The target, a DUF5753 domain-containing protein from Pseudomonadota: MIGELEAGRERLLSAPASRRLLSLLRQRLQSITRNIYIVRHIPEQYEELYDILVDGTTIVYVELPRDASSTEIVFEKSSVKEYLDAHRRMTKPDRRKLELALELAQQ

The starting binder, a nanobody: QVQLVETGGGSVQAGDSLTLSCAASERISSFRVLGWYRQVPGKEREPVAALWTPWKTTNYADSVEGRFTISRDNAKNTMYLRMSSLKPEDTAVYYCAASRVIRSVGDLDYWGQGTQVTVSS

Predicted structure:
């Protein structure tokens, strides 16, 4: 699971397929560091859904349409506490992934 | 200014069901958190139910879990609290609330004026 978090970060920061997501994050957050982890990714039929831990303190929720001409982008920020309040019934794997990402973000 | 208006309150007997409605002055789909709260005179307002629209997740107070359901209808621009198996302890003024940004349960940005629910034994 740690390897998955780190590999996902490297794909986000460097892979051509992630370029649209990275550009959106840079635009909305003004700058980003390597302290960034995708903690949840759900591919839907017409869009990609992401929960992203930024700087160990912020969860960014993104809905990114696969159609690049679409204006239906969703971008929302929450604290880790707000995210946990909204996810009281988080599955054990999802909870463990978030906990590991939080530990990595502190290092 | 966002306005939220509760309806559907009233007096019922223990064991009855009641559905509260909350109409919004603007599109309910623009909100990220929808919630219901209640207050007994002399006590603090307490969260009852919340819905986070990005993740479609819900949270309920332990005292109402399994009996109450929060929902919304974007076409009718309304959120709901369906209450079943009502108890005298559910007697309170019920408020709907909403926020355009993600908030923790407890302090949402926009509030209704409240509707009284009274449950007799």
């Amino acid at each position: 699971m740690i390897g998955e978090l780190e590999a996902g970060r490297e794909r986000l920061l460097s892979a051509p397929a992630s370029r649209r997501l990275l550009s959106l994050l840079r635009q909305r957050l003004q700058s980003i560091t390597r302290n960034i982890y995708i903690v949840r990714h759900i591919p839907e039929q017409y869009e990609e859904l992401y929960d992203i831990l930024v700087d160990g303190t912020t969860i960014v929720y993104v809905e990114l349409p696969r159609d690049a001409s679409s204006t239906e982008i969703v971008f929302e920020k929450s604290s880790v506490k707000e995210y946990l309040d909204a996810h009281r019934r988080m599955t054990k794997p999802d909870r463990r992934k978030l906990e590991l990402a939080l530990e990595l973000a502190q290092q | 200014q966002v306005q939220l208006v509760e309806t559907g309150g009233g007096s019922v007997q223990a064991g009855d069901s009641l559905t509260l409605s909350c109409a919004a002055s603007e599109r309910i789909s623009s909100f990220r958190v929808l919630g219901w709260y209640r207050q007994v005179p002399g006590k603090e307002r307490e969260p009852v139910a919340a819905l986070w629209t990005p993740w479609k997740t819900t949270n309920y107070a332990d005292s109402v879990e399994g009996r109450f359901t929060i929902s919304r209808d974007n076409a009718k621009n309304t959120m709901y609290l369906r209450m079943s198996s009502l108890k005298p302890e559910d007697t309170a003024v019920y408020y709907c609330a909403a926020s355009r940004v993600i908030r923790s349960v407890g302090d949402l940005d926009y509030w209704g004026q409240g509707t009284q629910v009274t449950v007799s034994s």

The site spanned target strands (R40, D51, Y61, E63, E76 to S78), a helical stretch (K81 to Y83, D85, A86) and a loop (H87 to R89). Residues are numbered sequentially along each chain, not by an antibody scheme. Every structure and every effect on binding described here was computed, not measured.

In the binder's CDR1, R32 formed a salt bridge with target E76. In CDR2, W52 lay against target D85 and A86, while P54 met target Y61 through packing and a backbone hydrogen bond. Binder W55 hydrogen-bonded to target D51 and nestled among Y61, Y83, A86 and H87. Binder T57 bonded to the backbone of target A86, and binder N59 and Y60 met target R88. In CDR3, I102 rested on target S78, and S104 hydrogen-bonded to target D85. This design was the initial running best, the reference for each variant until another replaced it.

The first variant swapped T to E at position 57 and ranked worse. The threonine's hydrogen bond to the backbone of target A86 gave way to a salt bridge with target R40 and packing against H87. A new charge pair looks attractive, but glutamate is flexible and costly to strip of water, so it may not have repaid the loss of a short, well-placed bond.

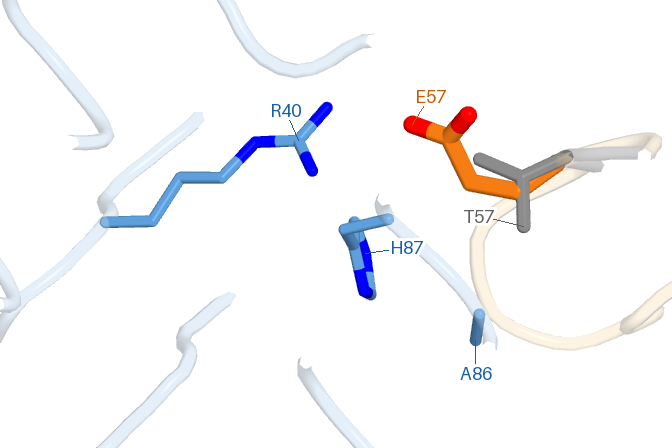
T to E at position 57 near target R40, A86 and H87, with the old side chain gray, the new one orange and target residues blue. Throughout, dashed lines are the polar contacts of just the one model drawn; the description keeps to bonds found in a majority of the models.

Swapping I to V at position 102 together with S to G at position 104 was computed to be very unfavorable. The complex could not be placed with confidence, so the new contacts are unknown. Valine offered less surface to target S78, and glycine had no hydroxyl for target D85. Either loss could have mattered.

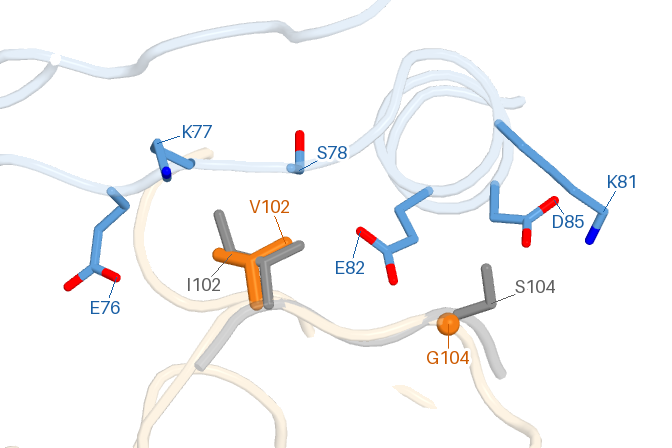
I to V at position 102 and S to G at position 104, with target E76, S78, K81, E82 and D85.

With N to T at position 59, predicted binding was weaker. Threonine still touched target R88, as asparagine had, and added contact with A86, while binder I102 picked up target E82. These gains do not explain the decline, although the shorter, branched side chain may have been less suited to this polar edge.

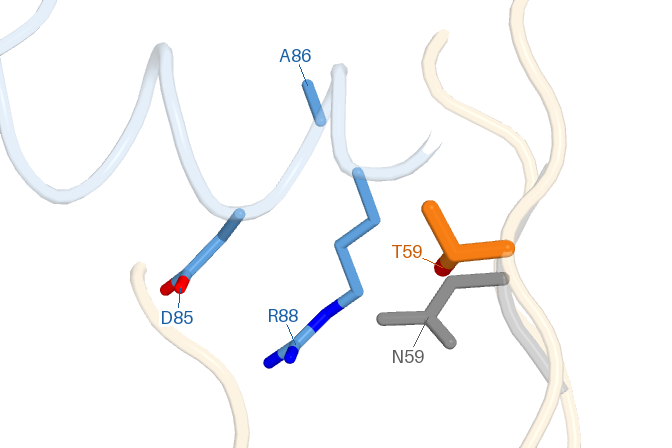
N to T at position 59, beside target D85, A86 and R88.

The swap of W to Q at position 52 was predicted to be very harmful, and it left no reliable model of the complex. Tryptophan had laid a broad, rigid face against target D85 and A86. A narrow, polar glutamine probably could not cover that part of the helix.

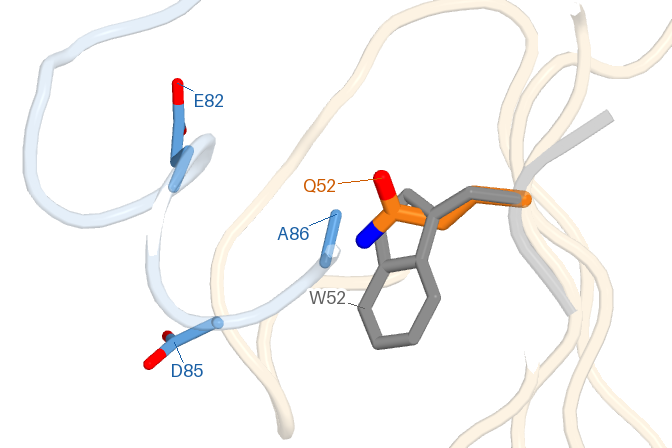
W to Q at position 52, laid onto the earlier design's pose, with target E82, D85 and A86.

Changing W to H at position 55 ranked far worse, and the binding geometry was again uncertain. Histidine is aromatic and can donate a hydrogen bond, but its single ring is much smaller. It plausibly could not both reach target D51 and fill the space among Y61, Y83, A86 and H87.

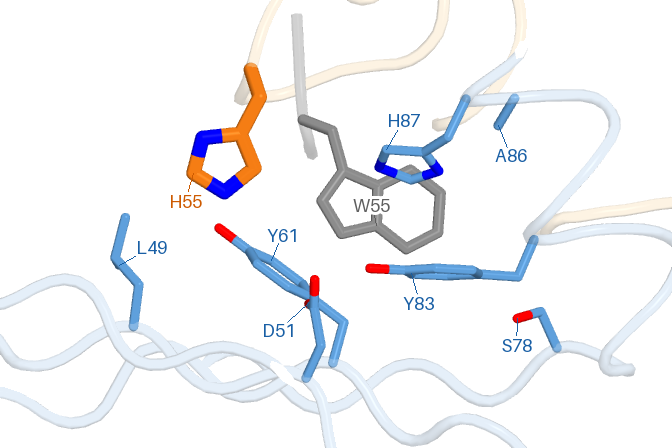
W to H at position 55, laid onto the earlier design's pose, with target D51, Y61, Y83, A86 and H87.

A variant combining W to V at position 52 with W to L at position 55 was expected to be a much weaker binder. No dependable pose emerged. Both replacements were hydrophobic, but they lacked the flat rings that had covered the target around A86, and leucine could not hydrogen-bond to target D51. Greasiness alone was apparently insufficient for this pair.

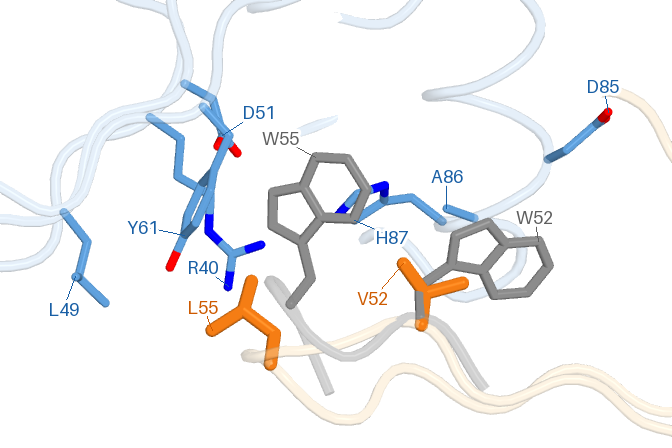
W to V at position 52 and W to L at position 55, laid onto the earlier design's pose, with target D51, Y61, D85, A86 and H87.

Together, R to F at position 32 and R to N at position 100 were predicted to be harmless, ranking about level with the running best. Phenylalanine gave up the salt bridge to target E76 but lay against V74 and E76, and binder I102 also reached E76. Position 100 had no consistent target contact in either form. The extra packing may have offset the lost charge pair. The swaps were not carried forward.

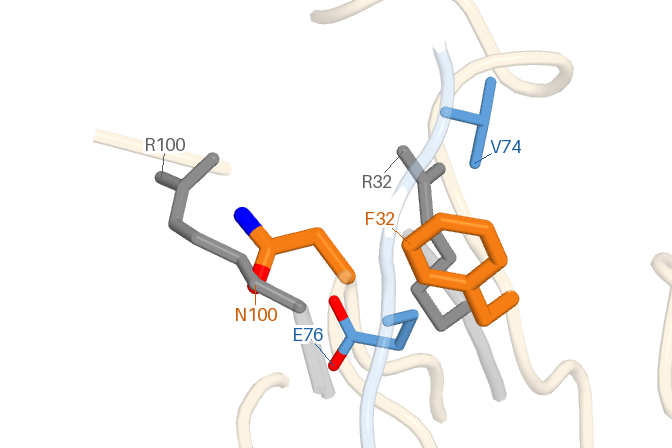
R to F at position 32 and R to N at position 100, with target V74 and E76.

The pairing of R to K at position 32 with P to V at position 54 ranked better and became the running best. Lysine preserved the packing and salt bridge with target E76. Valine stayed against target Y61, though the backbone hydrogen bond was absent in this model. Removing proline may have let CDR2 settle more comfortably, but neither swap was tested alone. In this design, binder S104 bonded to target K81 as well as D85, and binder N59 bonded to the backbone of D85.

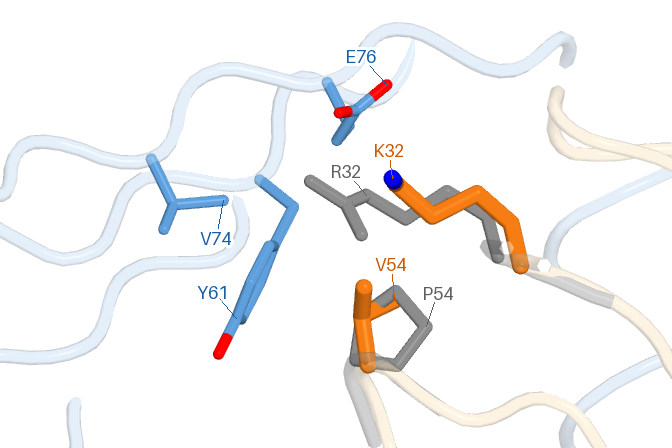
R to K at position 32 and P to V at position 54, with target Y61, V74 and E76.

Predicted binding was much weaker with T to Q at position 57 plus S to Q at position 104. Glutamine 57 touched target H87 instead of bonding to the A86 backbone, and glutamine 104 lay against target K81 and D85 without serine's hydrogen bonds. Binder W55 lost its bond to target D51. There were gains, with binder W55 touching target S78, I102 touching E82 and the V105 backbone bonding to D85. Even so, the longer side chains seem to have displaced a close polar fit.

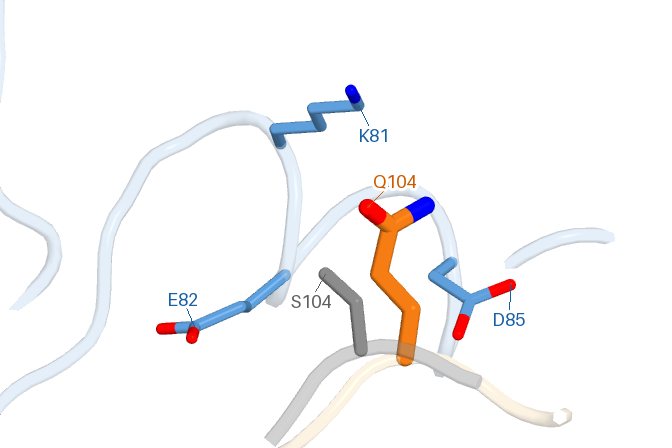
S to Q at position 104, with target K81, E82 and D85.

A variant carrying W to R at position 55 and N to D at position 59 ranked far worse, and its placement was unresolved. Arginine could in principle pair with target D51, but it lacks tryptophan's broad aromatic surface. Aspartate, although near target R88, could not donate the hydrogen bond that asparagine had made to the D85 backbone. Their separate effects are unknown.

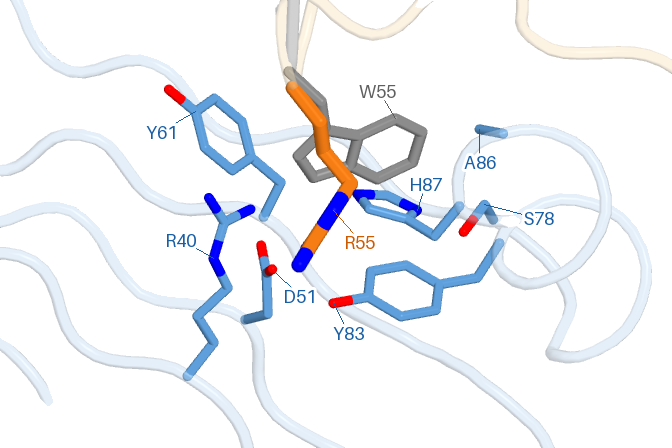
W to R at position 55, laid onto the earlier design's pose, with target D51, Y61, Y83, A86 and H87.

Introducing V to I at position 54 alongside I to M at position 102 was computed to be strongly unfavorable. Isoleucine 54 kept target Y61 and added E76. Methionine only grazed target K77, S78 and E82, where isoleucine 102 had sat firmly on S78. That looser seating is a plausible cause, though crowding at position 54 cannot be excluded.

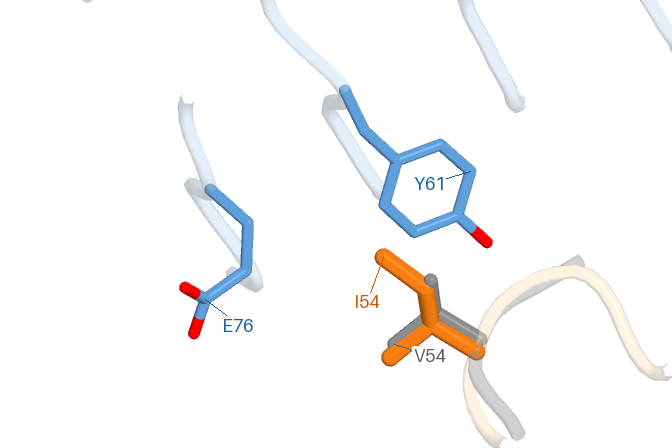
V to I at position 54, beside target Y61 and E76.

With W to M at position 55 and S to N at position 104, the design was expected to be a far weaker binder. The prediction offered no trustworthy pose. Methionine had neither the ring nor the hydrogen-bond donor that tryptophan presented to the target pocket. Asparagine remained polar but may have been too large for serine's place beside target K81 and D85.

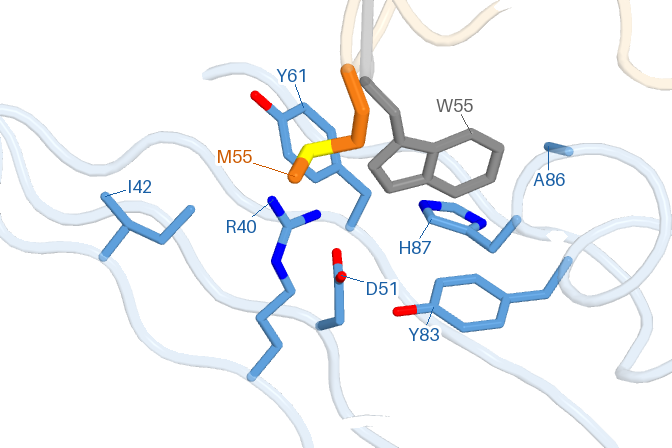
W to M at position 55, laid onto the earlier design's pose, with target D51, Y61, Y83, A86 and H87.

Reverting K to R at position 32 while swapping V to D at position 105 was predicted to be very harmful. The resulting pose was too uncertain to interpret. Arginine had paired with target E76 in the starting design, so suspicion falls more on the aspartate. Valine had only brushed target D85, and a negative charge there could have been repelled, although no variant isolated that effect.

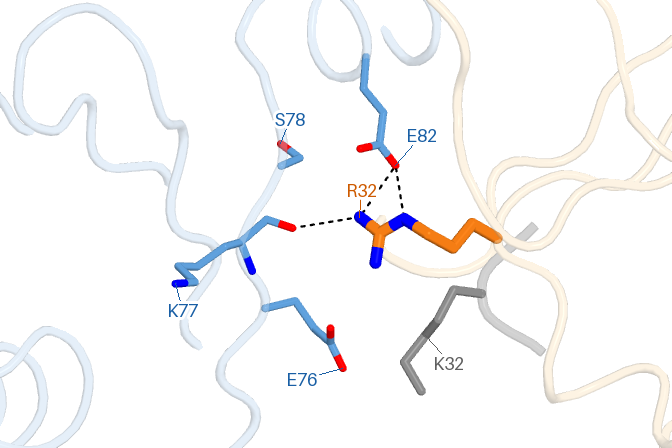
K to R at position 32, with target E76, K77, S78 and E82.

The combination of I to S at position 102 and R to Q at position 103 ranked far worse. Serine left target S78 and only skimmed E82. Glutamine did more than arginine, which had scarcely reached E82: it bonded to target E76 and engaged E82 through packing and a backbone hydrogen bond. Binder V54 and W55 also gained contact with target E76 and S78, respectively. However, binder K32 lost its packing on E76, W55 its bond to D51, and S104 its bond to D85. The interface appears to have shifted, with new contacts making poor substitutes for the old.

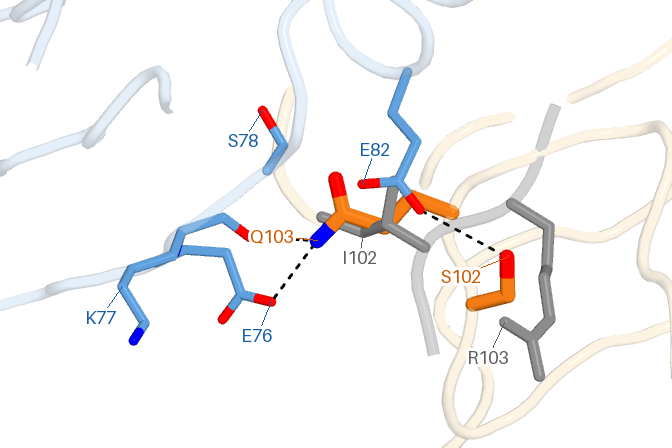
I to S at position 102 and R to Q at position 103, with the old binder laid onto the new pose near target E76, K77, S78 and E82.

For I to T at position 102 with S to N at position 104, predicted binding was much weaker, and no convincing arrangement was found. Threonine kept isoleucine's branching but offered less nonpolar surface to target S78. Asparagine again added bulk near target K81 and D85. Either could have unsettled CDR3.

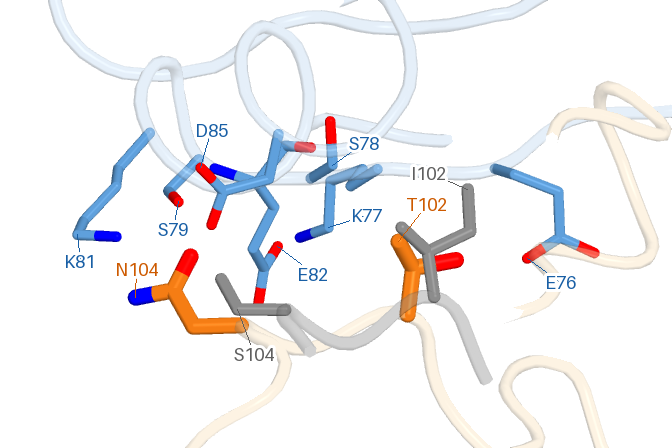
I to T at position 102 and S to N at position 104, with target S78, K81, E82 and D85.

The single swap of V to T at position 33 was computed to be favorable, and this variant became the running best. Neither residue made a lasting target contact, so direct interactions do not explain the gain. Threonine has nearly valine's shape but carries a hydroxyl, which might have helped position the neighboring loops. In this model, binder I102 lay against both target S78 and E82, and V54 had a backbone hydrogen bond to target Y61.

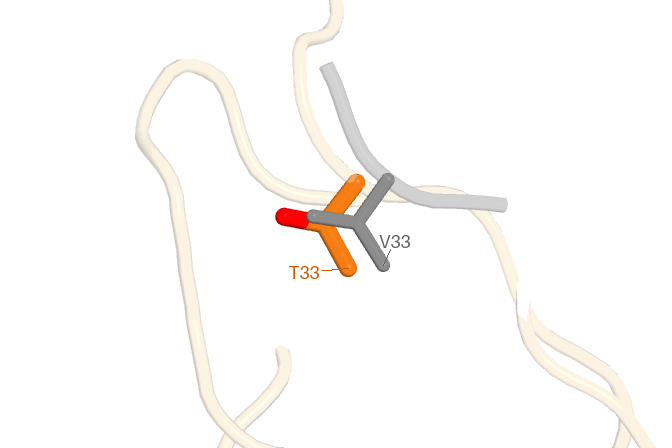
V to T at position 33, with no target residue close enough to be drawn.

Swapping I to L at position 102 ranked far worse. Leucine retained target S78 but lost E82. Binder V54 and W55 gained contact with target E76 and S78, respectively, while losing their hydrogen bonds to Y61 and D51. Since leucine and isoleucine differ only in branching, the shape at position 102 seems to have influenced how CDR2 sat as well.

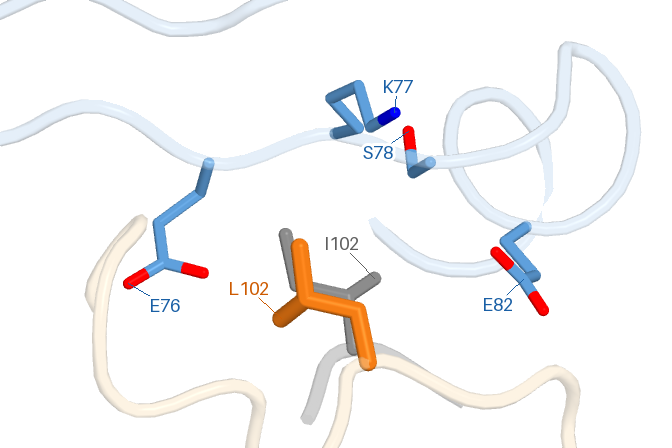
I to L at position 102, with target E76, K77, S78 and E82.

A variant with V to I at position 54 and I to R at position 102 was predicted to be very harmful, and its docking remained in doubt. Arginine might have seemed suited to target E82, but it replaced a compact hydrophobic group with a long, charged one. The larger residue at position 54 might also have disturbed the fit against target Y61.

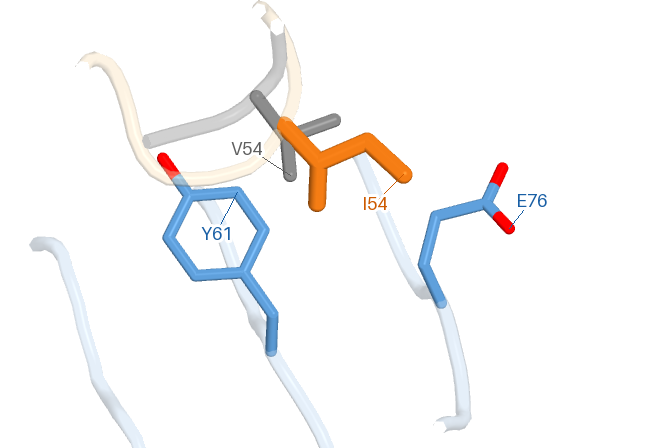
V to I at position 54, with target Y61 and E76.

The best design overall carried R to K at position 32, V to T at position 33 and P to V at position 54: QVQLVETGGGSVQAGDSLTLSCAASERISSFKTLGWYRQVPGKEREPVAALWTVWKTTNYADSVEGRFTISRDNAKNTMYLRMSSLKPEDTAVYYCAASRVIRSVGDLDYWGQGTQVTVSS

It ranked far better than the start, and its interface was predicted with confidence. In that model, binder N59 hydrogen-bonded to target R88 and the D85 backbone, and framework E65 formed a salt bridge with target R89.

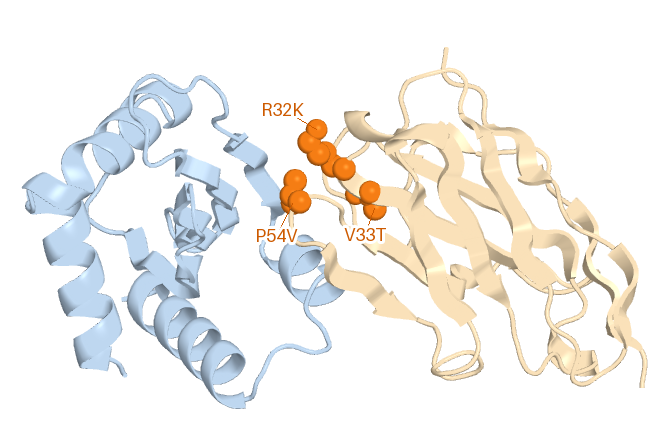
The whole final complex, with the target pale blue, the binder pale orange and side chains that differ from the start as orange spheres.

For this target, the predictions favor an interface carried by binder W52, W55 and I102, each of which fared badly when replaced alone. Positions 52 and 55 call for tryptophan, one covering target D85 and A86, the other filling the aromatic pocket and bonding to D51. Position 102 calls for isoleucine's particular shape against target S78 and E82. Around them, the models favor short polar side chains: T57 for the target A86 backbone, N59 for D85 and R88, and S104 for K81 and D85, though position 104 was only changed alongside other swaps. They also favor T33, and K32 together with V54, although the salt bridge at position 32 appeared negotiable. The changes to avoid are replacing the tryptophans, reshaping I102, lengthening residues 57 or 104, and probably placing an acid near target D85. New contacts were generally a poor trade when they cost the existing hydrogen bonds.